Researcher: The target is an acyl carrier protein from Streptomycetaceae: MTEHPTTTAGLTPDVEDLLVRELRVKPEALAADATLEEAGLDSLSLVELSVMLSELLDSKVSEDEIHDARTVGGLAVLVENKRRGR

The starting antibody Fv, numbered sequentially along each chain, is: VH: QVQLVQSGAEVKKPGASVKVSCRASGYTFKGLGMSWVRQAPGQGLEWMGWIDDYDDKTDYSQKLQGRVTMTTDTSTNTVYMELRTLQSDDTAVYYCARVVFLRTGGVLRITMLVWGQGTTVTVSS VL: DVVMTQSPLSLPVTLGQPASISCRSSQSLVDSDGKNYLNWFQQGPGQSPRRLIYKASNRESGVPDRFSGSGSGTDFTLKISRVEAEDVGVYYCMQNFNTRHTFGGGTKVEIK

Computed backbone of the complex, before any changes:
């Protein structure tokens, strides 16, 4: 009965779509232990990601929070925390 | 920060075409998703259409369908809007606006982030 | 197309006093996620529009807290708690409930 809230690396489909389509991240680069840099996200990408995630989640997602997540898996945890009101 | 710089003012005769450019700066491999909105003198905002540069998919307002074409040039970070068969009531300021395409549960939402400075197009005999 | 109707068309306001702008849509803007897909834009004199509010009540980054959005379904309100001189301009609501965006007719806020 496990519902599917995530796909690769624990990302939900909406966040994965955003990374792939808007930030041009290759889907194969979305391994949980990949650093954000290894996934192809530079510092400018984190600015845009912050804005897009804040819009998507109705919650402020700062660049610092994204940076501190360090990995795609860490980003997935950050997103889930924001959805739960953290 | 993203900045959108549009091409300069244009004066056209009825029946001509205009092609307005919108160049994104501050980007380093980001998308060029764009909506175009126009504003006739003393009037409100009118949505014209959008282009998703990921797959070059477009959608245009019903009023302008058949007269408008939006294209991208990723090598120059530029989006173009061409409006053909101009009439005097096409006189307006034409804005580009950077958009992102967000999908939640399969539902597409388009959100506007930043607007260009506007391009005045005057259509007169 | 979803029709957006704003009132009033013109809103002269004394500095420091509140302002309230109404927007009504021809259909509900609430999706299955419970969110209202209604935006507010501000266009100062001679300027490009900028977004103030998204999803009915979320303030854009850098927007002063004197701006607030409220409402649900078909009826929405933008409030300015204390109008300042820089708030002069035209305000537009816009639905992004679907991808074929439509704007309200605008409300001109001016200092009397």
């Amino acid at each position: 009965m496990t519902e599917h809230p995530t796909t690769t690396a624990g990302l939900t489909p909406d966040v994965e779509d955003l990374l792939v389509r808007e930030l041009r991240v290759k889907p194969e680069a979305l391994a949980a232990d990949a650093t954000l840099e290894e996934a192809g996200l530079d510092s400018l990408s984190l600015v845009e990601l912050s804005v897009m995630l804040s819009e998507l989640l109705d919650s402020k997602v700062s660049e610092d929070e994204i940076h501190d997540a360090r990995t795609v898996g860490g980003l997935a945890v950050l997103v889930e925390n924001k959805r739960r009101g953290r | 920060q993203v900045q959108l710089v549009q091409s300069g003012a244009e004066v056209k005769k009825p029946g001509a075409s205009v092609k307005v450019s919108c160049r994104a700066s501050g980007y380093t491999f980001k998308g060029l998703g764009m909506s175009w909105v126009r504003q006739a003198p003393g009037q409100g905002l009118e949505w014209m259409g959008w282009i998703d540069d990921y797959d070059d998919k477009t959608d245009y307002s019903q009023k302008l369908q058949g007269r408008v074409t939006m294209t991208t040039d990723t090598s120059t970070n530029t989006v173009y809007m061409e409006l053909r068969t101009l009439q005097s009531d096409d006189t307006a300021v034409y804005y580009c606006a950077r958009v992102v395409f967000l999908r939640t549960g399969g539902v597409l939402r388009i959100t506007m982030l930043v607007w260009g400075q506007g391009t005045t197009v005057t259509v007169s005999s | 197309d979803v029709v957006m109707t704003q009132s009033p068309l013109s809103l002269p306001v004394t500095l420091g006093q509140p302002a309230s702008i109404s927007c009504r849509s021809s259909q509900s803007l609430v999706d299955s996620d419970g969110k209202n897909y209604l935006n507010w834009f501000q266009q100062g004199p001679g300027q490009s529009p900028r977004r103030l509010i998204y999803k009915a009540s979320n303030r854009e980054s850098g927007v002063p807290d004197r701006f607030s959005g409220s409402g649900s379904g078909t009826d929405f309100t933008l409030k300015i708690s204390r109008v300042e001189a820089e708030d002069v301009g035209v305000y537009y609501c816009m639905q992004n409930f679907n991808t074929r965006h439509t704007f309200g007719g605008g409300t001109k806020v001016e200092i009397k």

All structures and binding effects here are computed, not measured.

If we swap in H:R103W, does the heavy chain's CDR-H3 hold the target any differently?

Modeller: Yes, the predicted hold weakens. H:R103 forms a salt bridge with target D17 and packs against target R21, despite their like charges. Tryptophan only grazes D14, D17 and L56, so the lost bridge probably outweighs any relief from repulsion.

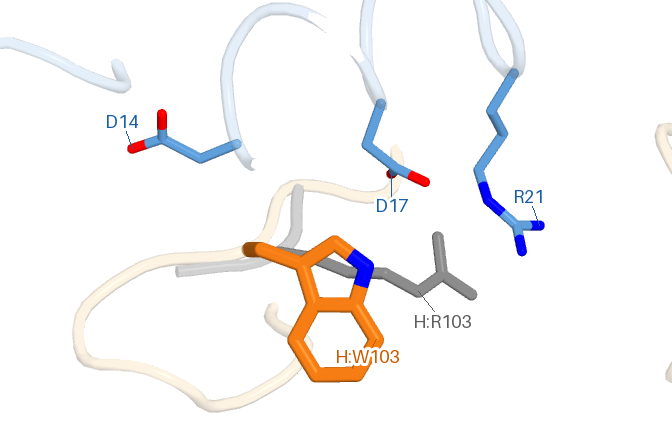
H:R103W near target D14, D17 and R21, with the old side chain gray, the new one orange and target residues blue. Only one of the repeated predictions is pictured each time, with dashes for its possible hydrogen bonds; a bond that most other predictions lack is treated as absent in the text.

Researcher: Would L:Y54F, in the light-chain framework, help or hurt?

Modeller: Neither, in the prediction. Phenylalanine packs against target E55 as tyrosine does. L:N58 loses its hydrogen bond to target D58, but neither that bond nor the tyrosine hydroxyl seems essential.

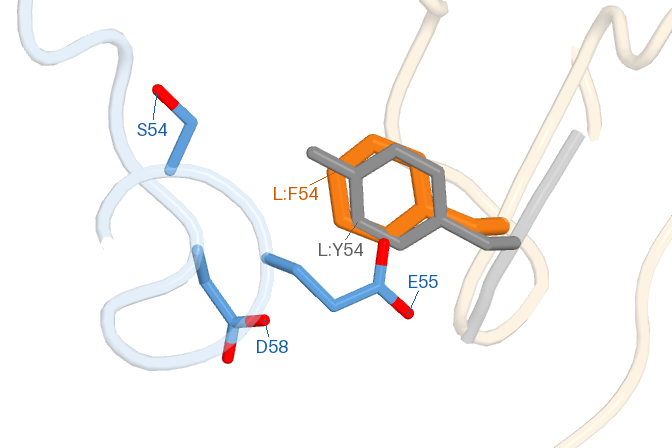
L:Y54F beside target S54, E55 and D58.

Researcher: In the model, do H:G26F and H:V100D together tighten or loosen the complex?

Modeller: They loosen it greatly, and no reliable binding pose emerges. H:G26 in CDR-H1 only brushes target L44, while H:V100 in CDR-H3 rests against E22 and M52. Aspartate beside E22 could be repelled, and phenylalanine could strain a loop that needs glycine, but I cannot separate the two.

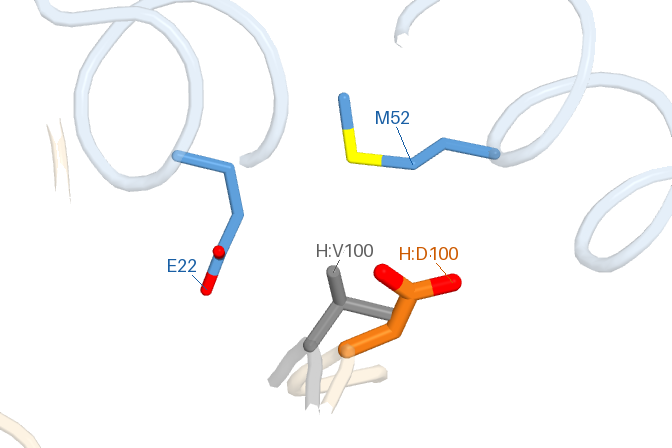
H:V100D laid onto the earlier design's pose, with target E22 and M52.

Researcher: What does combining H:G33N with L:Y54T do to binding?

Modeller: It strengthens predicted binding, and this becomes the best design so far. In CDR-H1, asparagine hydrogen-bonds to target E22, where glycine made no lasting contact. L:T54 gives up the packing on E55, and the L:N58 bond to D58 disappears. An amide suits a carboxylate, but neither substitution can take sole credit.

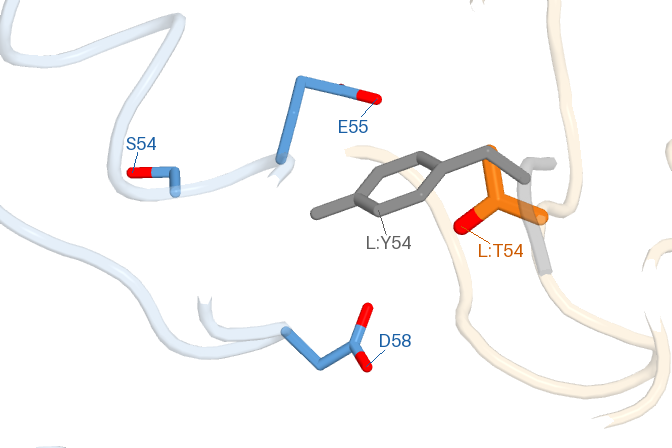
L:Y54T with target S54, E55 and D58.

Researcher: Give me a call on H:G31S: keep, cut or indifferent?

Modeller: Keep; predicted binding improves. This CDR-H1 glycine hardly reaches target E22 and R24, whereas serine packs against E22 and hydrogen-bonds to its backbone. H:D53 gains a backbone hydrogen bond to R24, though H:Y54 stops packing there. A small hydroxyl seems to fit well. The best design so far now carries H:G31S, H:G33N and L:Y54T.

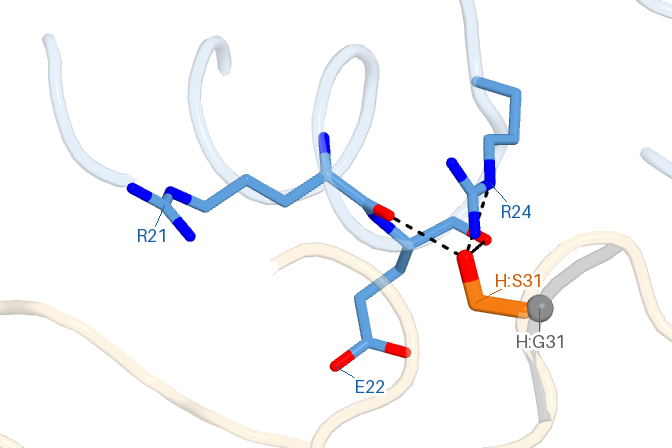
H:G31S beside target R21, E22 and R24.

Researcher: If we swap in H:R103W and L:T54Y, does the hold change?

Modeller: Yes, it is predicted to be far weaker. Tryptophan trades arginine's packing on target R21 for glancing contacts, and H:Y54 leaves V20. Yet the restored L:Y54 packs against E55 and hydrogen-bonds to the S54 backbone, L:N58 regains D58, and H:V100 and H:T111 add packing. These contacts do not explain so large a drop.

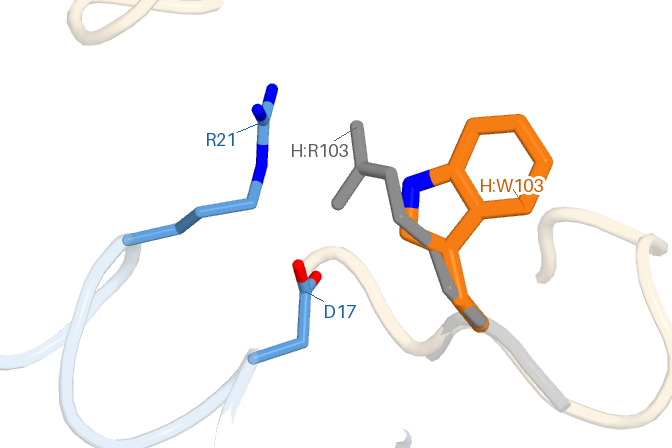
H:R103W, from the paired variant, with target D17 and R21.

Researcher: Would H:R103W alone help or hurt the best design so far?

Modeller: Neither; predicted binding is about level. Tryptophan again just skims target D14, D17 and R21. Here the arginine has no D17 salt bridge to lose, which may explain the difference from the starting design. It also suggests that the previous drop comes from L:T54Y or from the pairing.

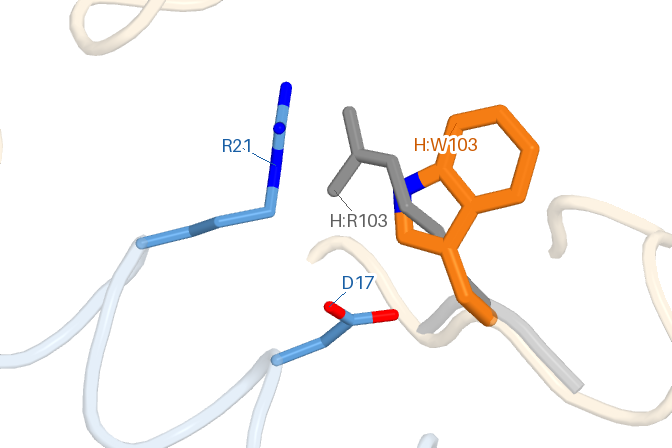
H:R103W on its own, with target D17 and R21.

Researcher: Does H:G105K tighten or loosen the modelled complex?

Modeller: Neither; it is essentially unchanged. This CDR-H3 position makes no lasting target contact as glycine or lysine, so the added charge apparently finds no partner.

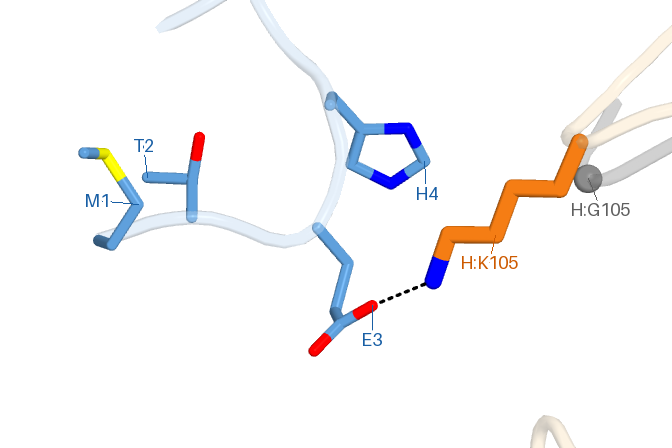
H:G105K with target M1, T2, E3 and H4.

Researcher: What does H:L113V do to binding?

Modeller: Nothing notable; predicted binding holds steady. Both leucine and valine pack against target V51 and E55, so a shorter hydrophobic side chain seems sufficient at this CDR-H3 position.

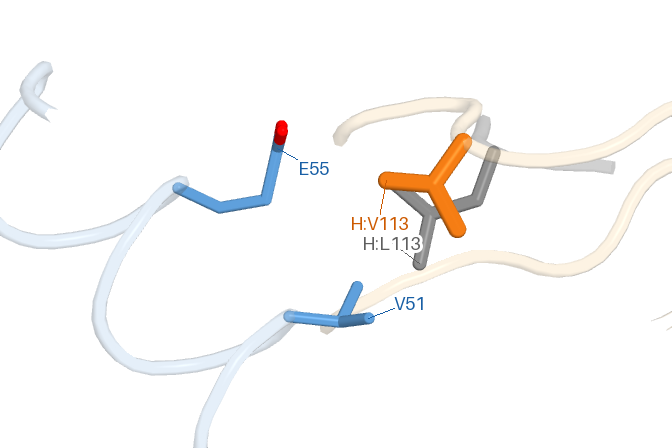
H:L113V against target V51 and E55.

Researcher: Keep, cut or indifferent on H:S31E with H:D55S?

Modeller: Cut; predicted binding worsens. H:E31 forms a salt bridge with target R24 but loses serine's hydrogen bond to the E22 backbone. In CDR-H2, H:S55 forfeits the R21 salt bridge, and H:D53 loses both its bridge and its backbone bond to R24. New contacts from H:Y27 to V47 and H:K30 to E48 evidently fail to compensate. Glutamate may simply displace an existing partner of R24, though either substitution could be responsible.

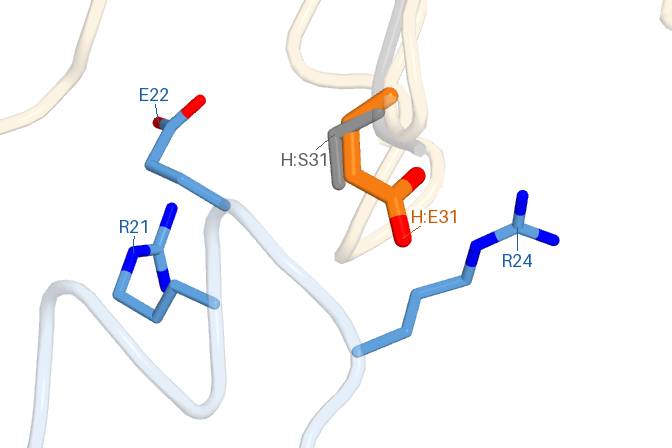
H:S31E with target R21, E22 and R24.

Researcher: With H:R103W and H:T111S swapped in, does the binder hold on differently?

Modeller: Not really; the prediction is much as before. Tryptophan packs against target D17 in place of R21. In CDR-H3, H:S111 keeps threonine's hydrogen bond to E55 and also packs there, while H:K30 gains a backbone bond to E48. The hydroxyl shared by serine and threonine is probably what matters at H:111.

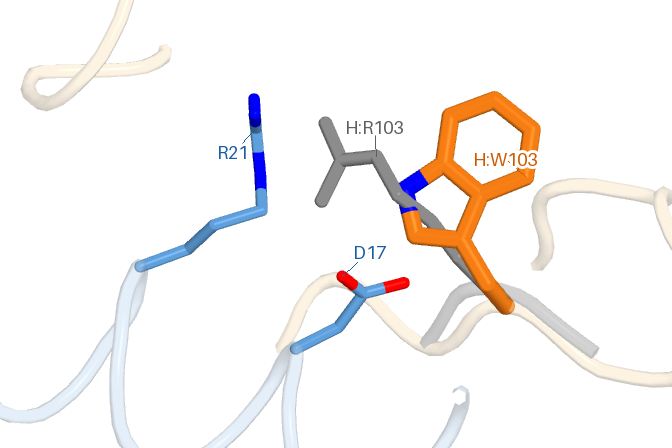
H:R103W, from the variant with H:T111S, near target D17 and R21.

Researcher: Would H:Y54S plus H:L102V help or hurt?

Modeller: Hurt, and the predicted loss is large. H:Y54 in CDR-H2 covers target V20 and R21, but serine reaches only R21. H:L102 in CDR-H3 spans L18, E55 and L56, but valine retains only L56. H:D53 also loses its backbone bond to R24, while H:S31 gains one to E22. Reduced hydrophobic packing is the likely cause, with each substitution's share unknown.

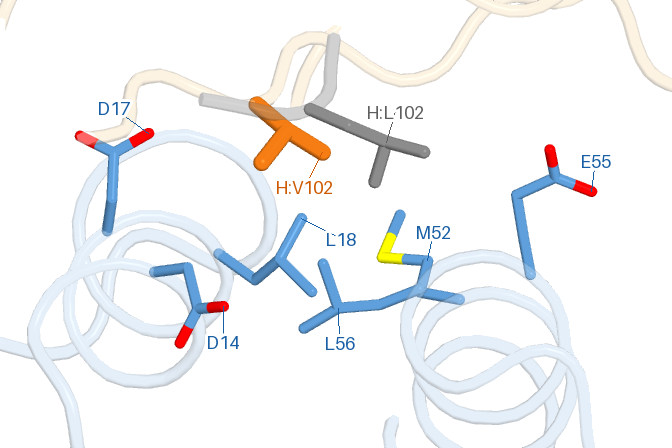
H:L102V among target D14, D17, L18, M52, E55 and L56.

Researcher: In the model, do H:N33R and H:F101Y tighten or loosen the complex?

Modeller: They loosen it sharply. H:R33 replaces asparagine's hydrogen bond to target E22 with a salt bridge, but brings positive charge close to R21. H:Y101 in CDR-H3 loses phenylalanine's backbone bond to E22. Contacts from H:S31, H:D53 and H:Y54 also fall away, although L:K55 gains a bond to the E55 backbone. The larger side chains may crowd the network around E22, but neither is isolated.

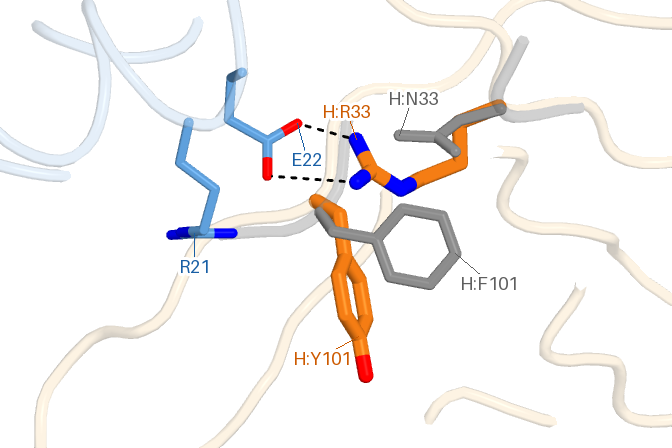
H:N33R and H:F101Y near target R21 and E22, with the old binder laid onto the new pose.

Researcher: What does H:K30G do to binding?

Modeller: Predicted binding stays about the same. This CDR-H1 lysine packs against target L23 and makes a backbone hydrogen bond to R24, whereas glycine scarcely meets either. H:S31 now bonds to the E22 backbone through its own backbone. The lysine seems dispensable.

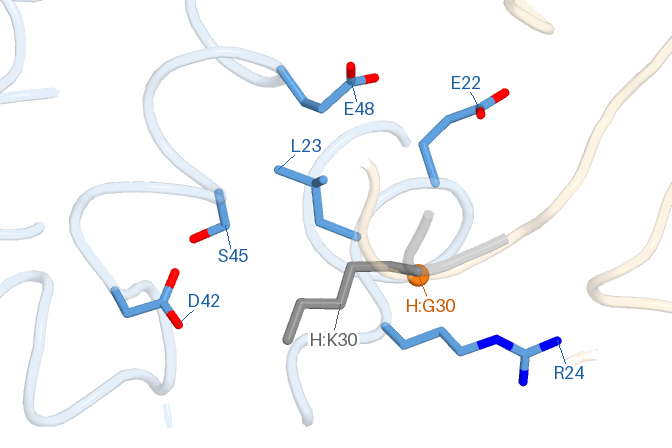
H:K30G with target E22, L23, R24, D42, S45 and E48.

Researcher: And your call on H:Y27K?

Modeller: Indifferent; predicted binding is flat. H:Y27 in CDR-H1 packs against target L44 and E48 and hydrogen-bonds to E48. Lysine keeps none of this, and H:K30 loses its bond to R24. The contacts do not explain why that costs so little.

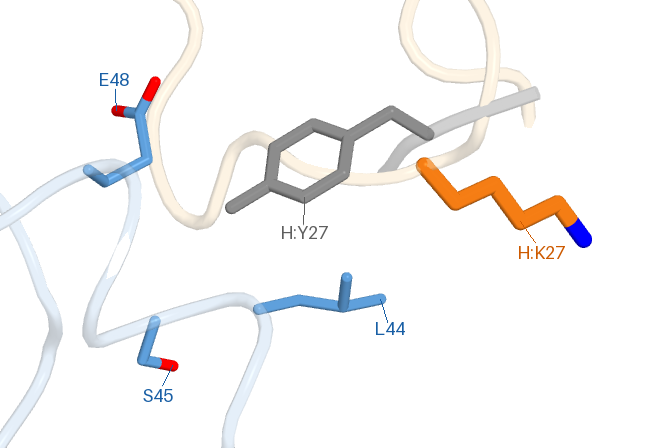
H:Y27K near target L44, S45 and E48.

Researcher: Which design is best overall?

Modeller: The one carrying H:G31S, H:G33N and L:Y54T. It is predicted to bind far better than the start, with a confidently modelled interface.

Its sequence is: VH: QVQLVQSGAEVKKPGASVKVSCRASGYTFKSLNMSWVRQAPGQGLEWMGWIDDYDDKTDYSQKLQGRVTMTTDTSTNTVYMELRTLQSDDTAVYYCARVVFLRTGGVLRITMLVWGQGTTVTVSS VL: DVVMTQSPLSLPVTLGQPASISCRSSQSLVDSDGKNYLNWFQQGPGQSPRRLITKASNRESGVPDRFSGSGSGTDFTLKISRVEAEDVGVYYCMQNFNTRHTFGGGTKVEIK

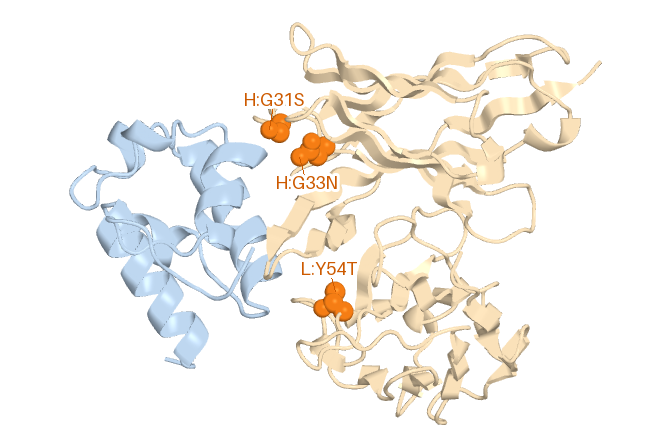
The final complex, with the target pale blue, the binder pale orange and side chains that differ from the start as orange spheres.

Researcher: So what does this target want from a binder?

Modeller: The predictions favor small, neutral hydrogen-bonding side chains around target E22: serine at H:31 and asparagine at H:33, alongside the backbone of H:F101. Acidic H:D53 and H:D55 pair with target R24 and R21. Tyrosine at H:54 covers V20 and R21, leucine at H:102 covers L18 and L56, and H:V100 rests on M52.

The target's acidic residues meet positive partners, with H:R98 at E48, L:R51 at E55, and L:K35 and L:K55 at D58, though no variant tests these directly. A hydroxyl at H:111 and a modest hydrophobic residue at H:113 suit the area around E55. At L:54, threonine appears preferable to tyrosine. Positions H:27, H:30 and H:105 tolerate the substitutions tried, as does H:103 when it has no salt bridge to lose.

The predictions argue against shrinking H:Y54 and H:L102 together, and against variants that put new charges beside E22, at H:31, H:33 or H:100. Those warnings all come from paired substitutions, so they apply most firmly to the pairs.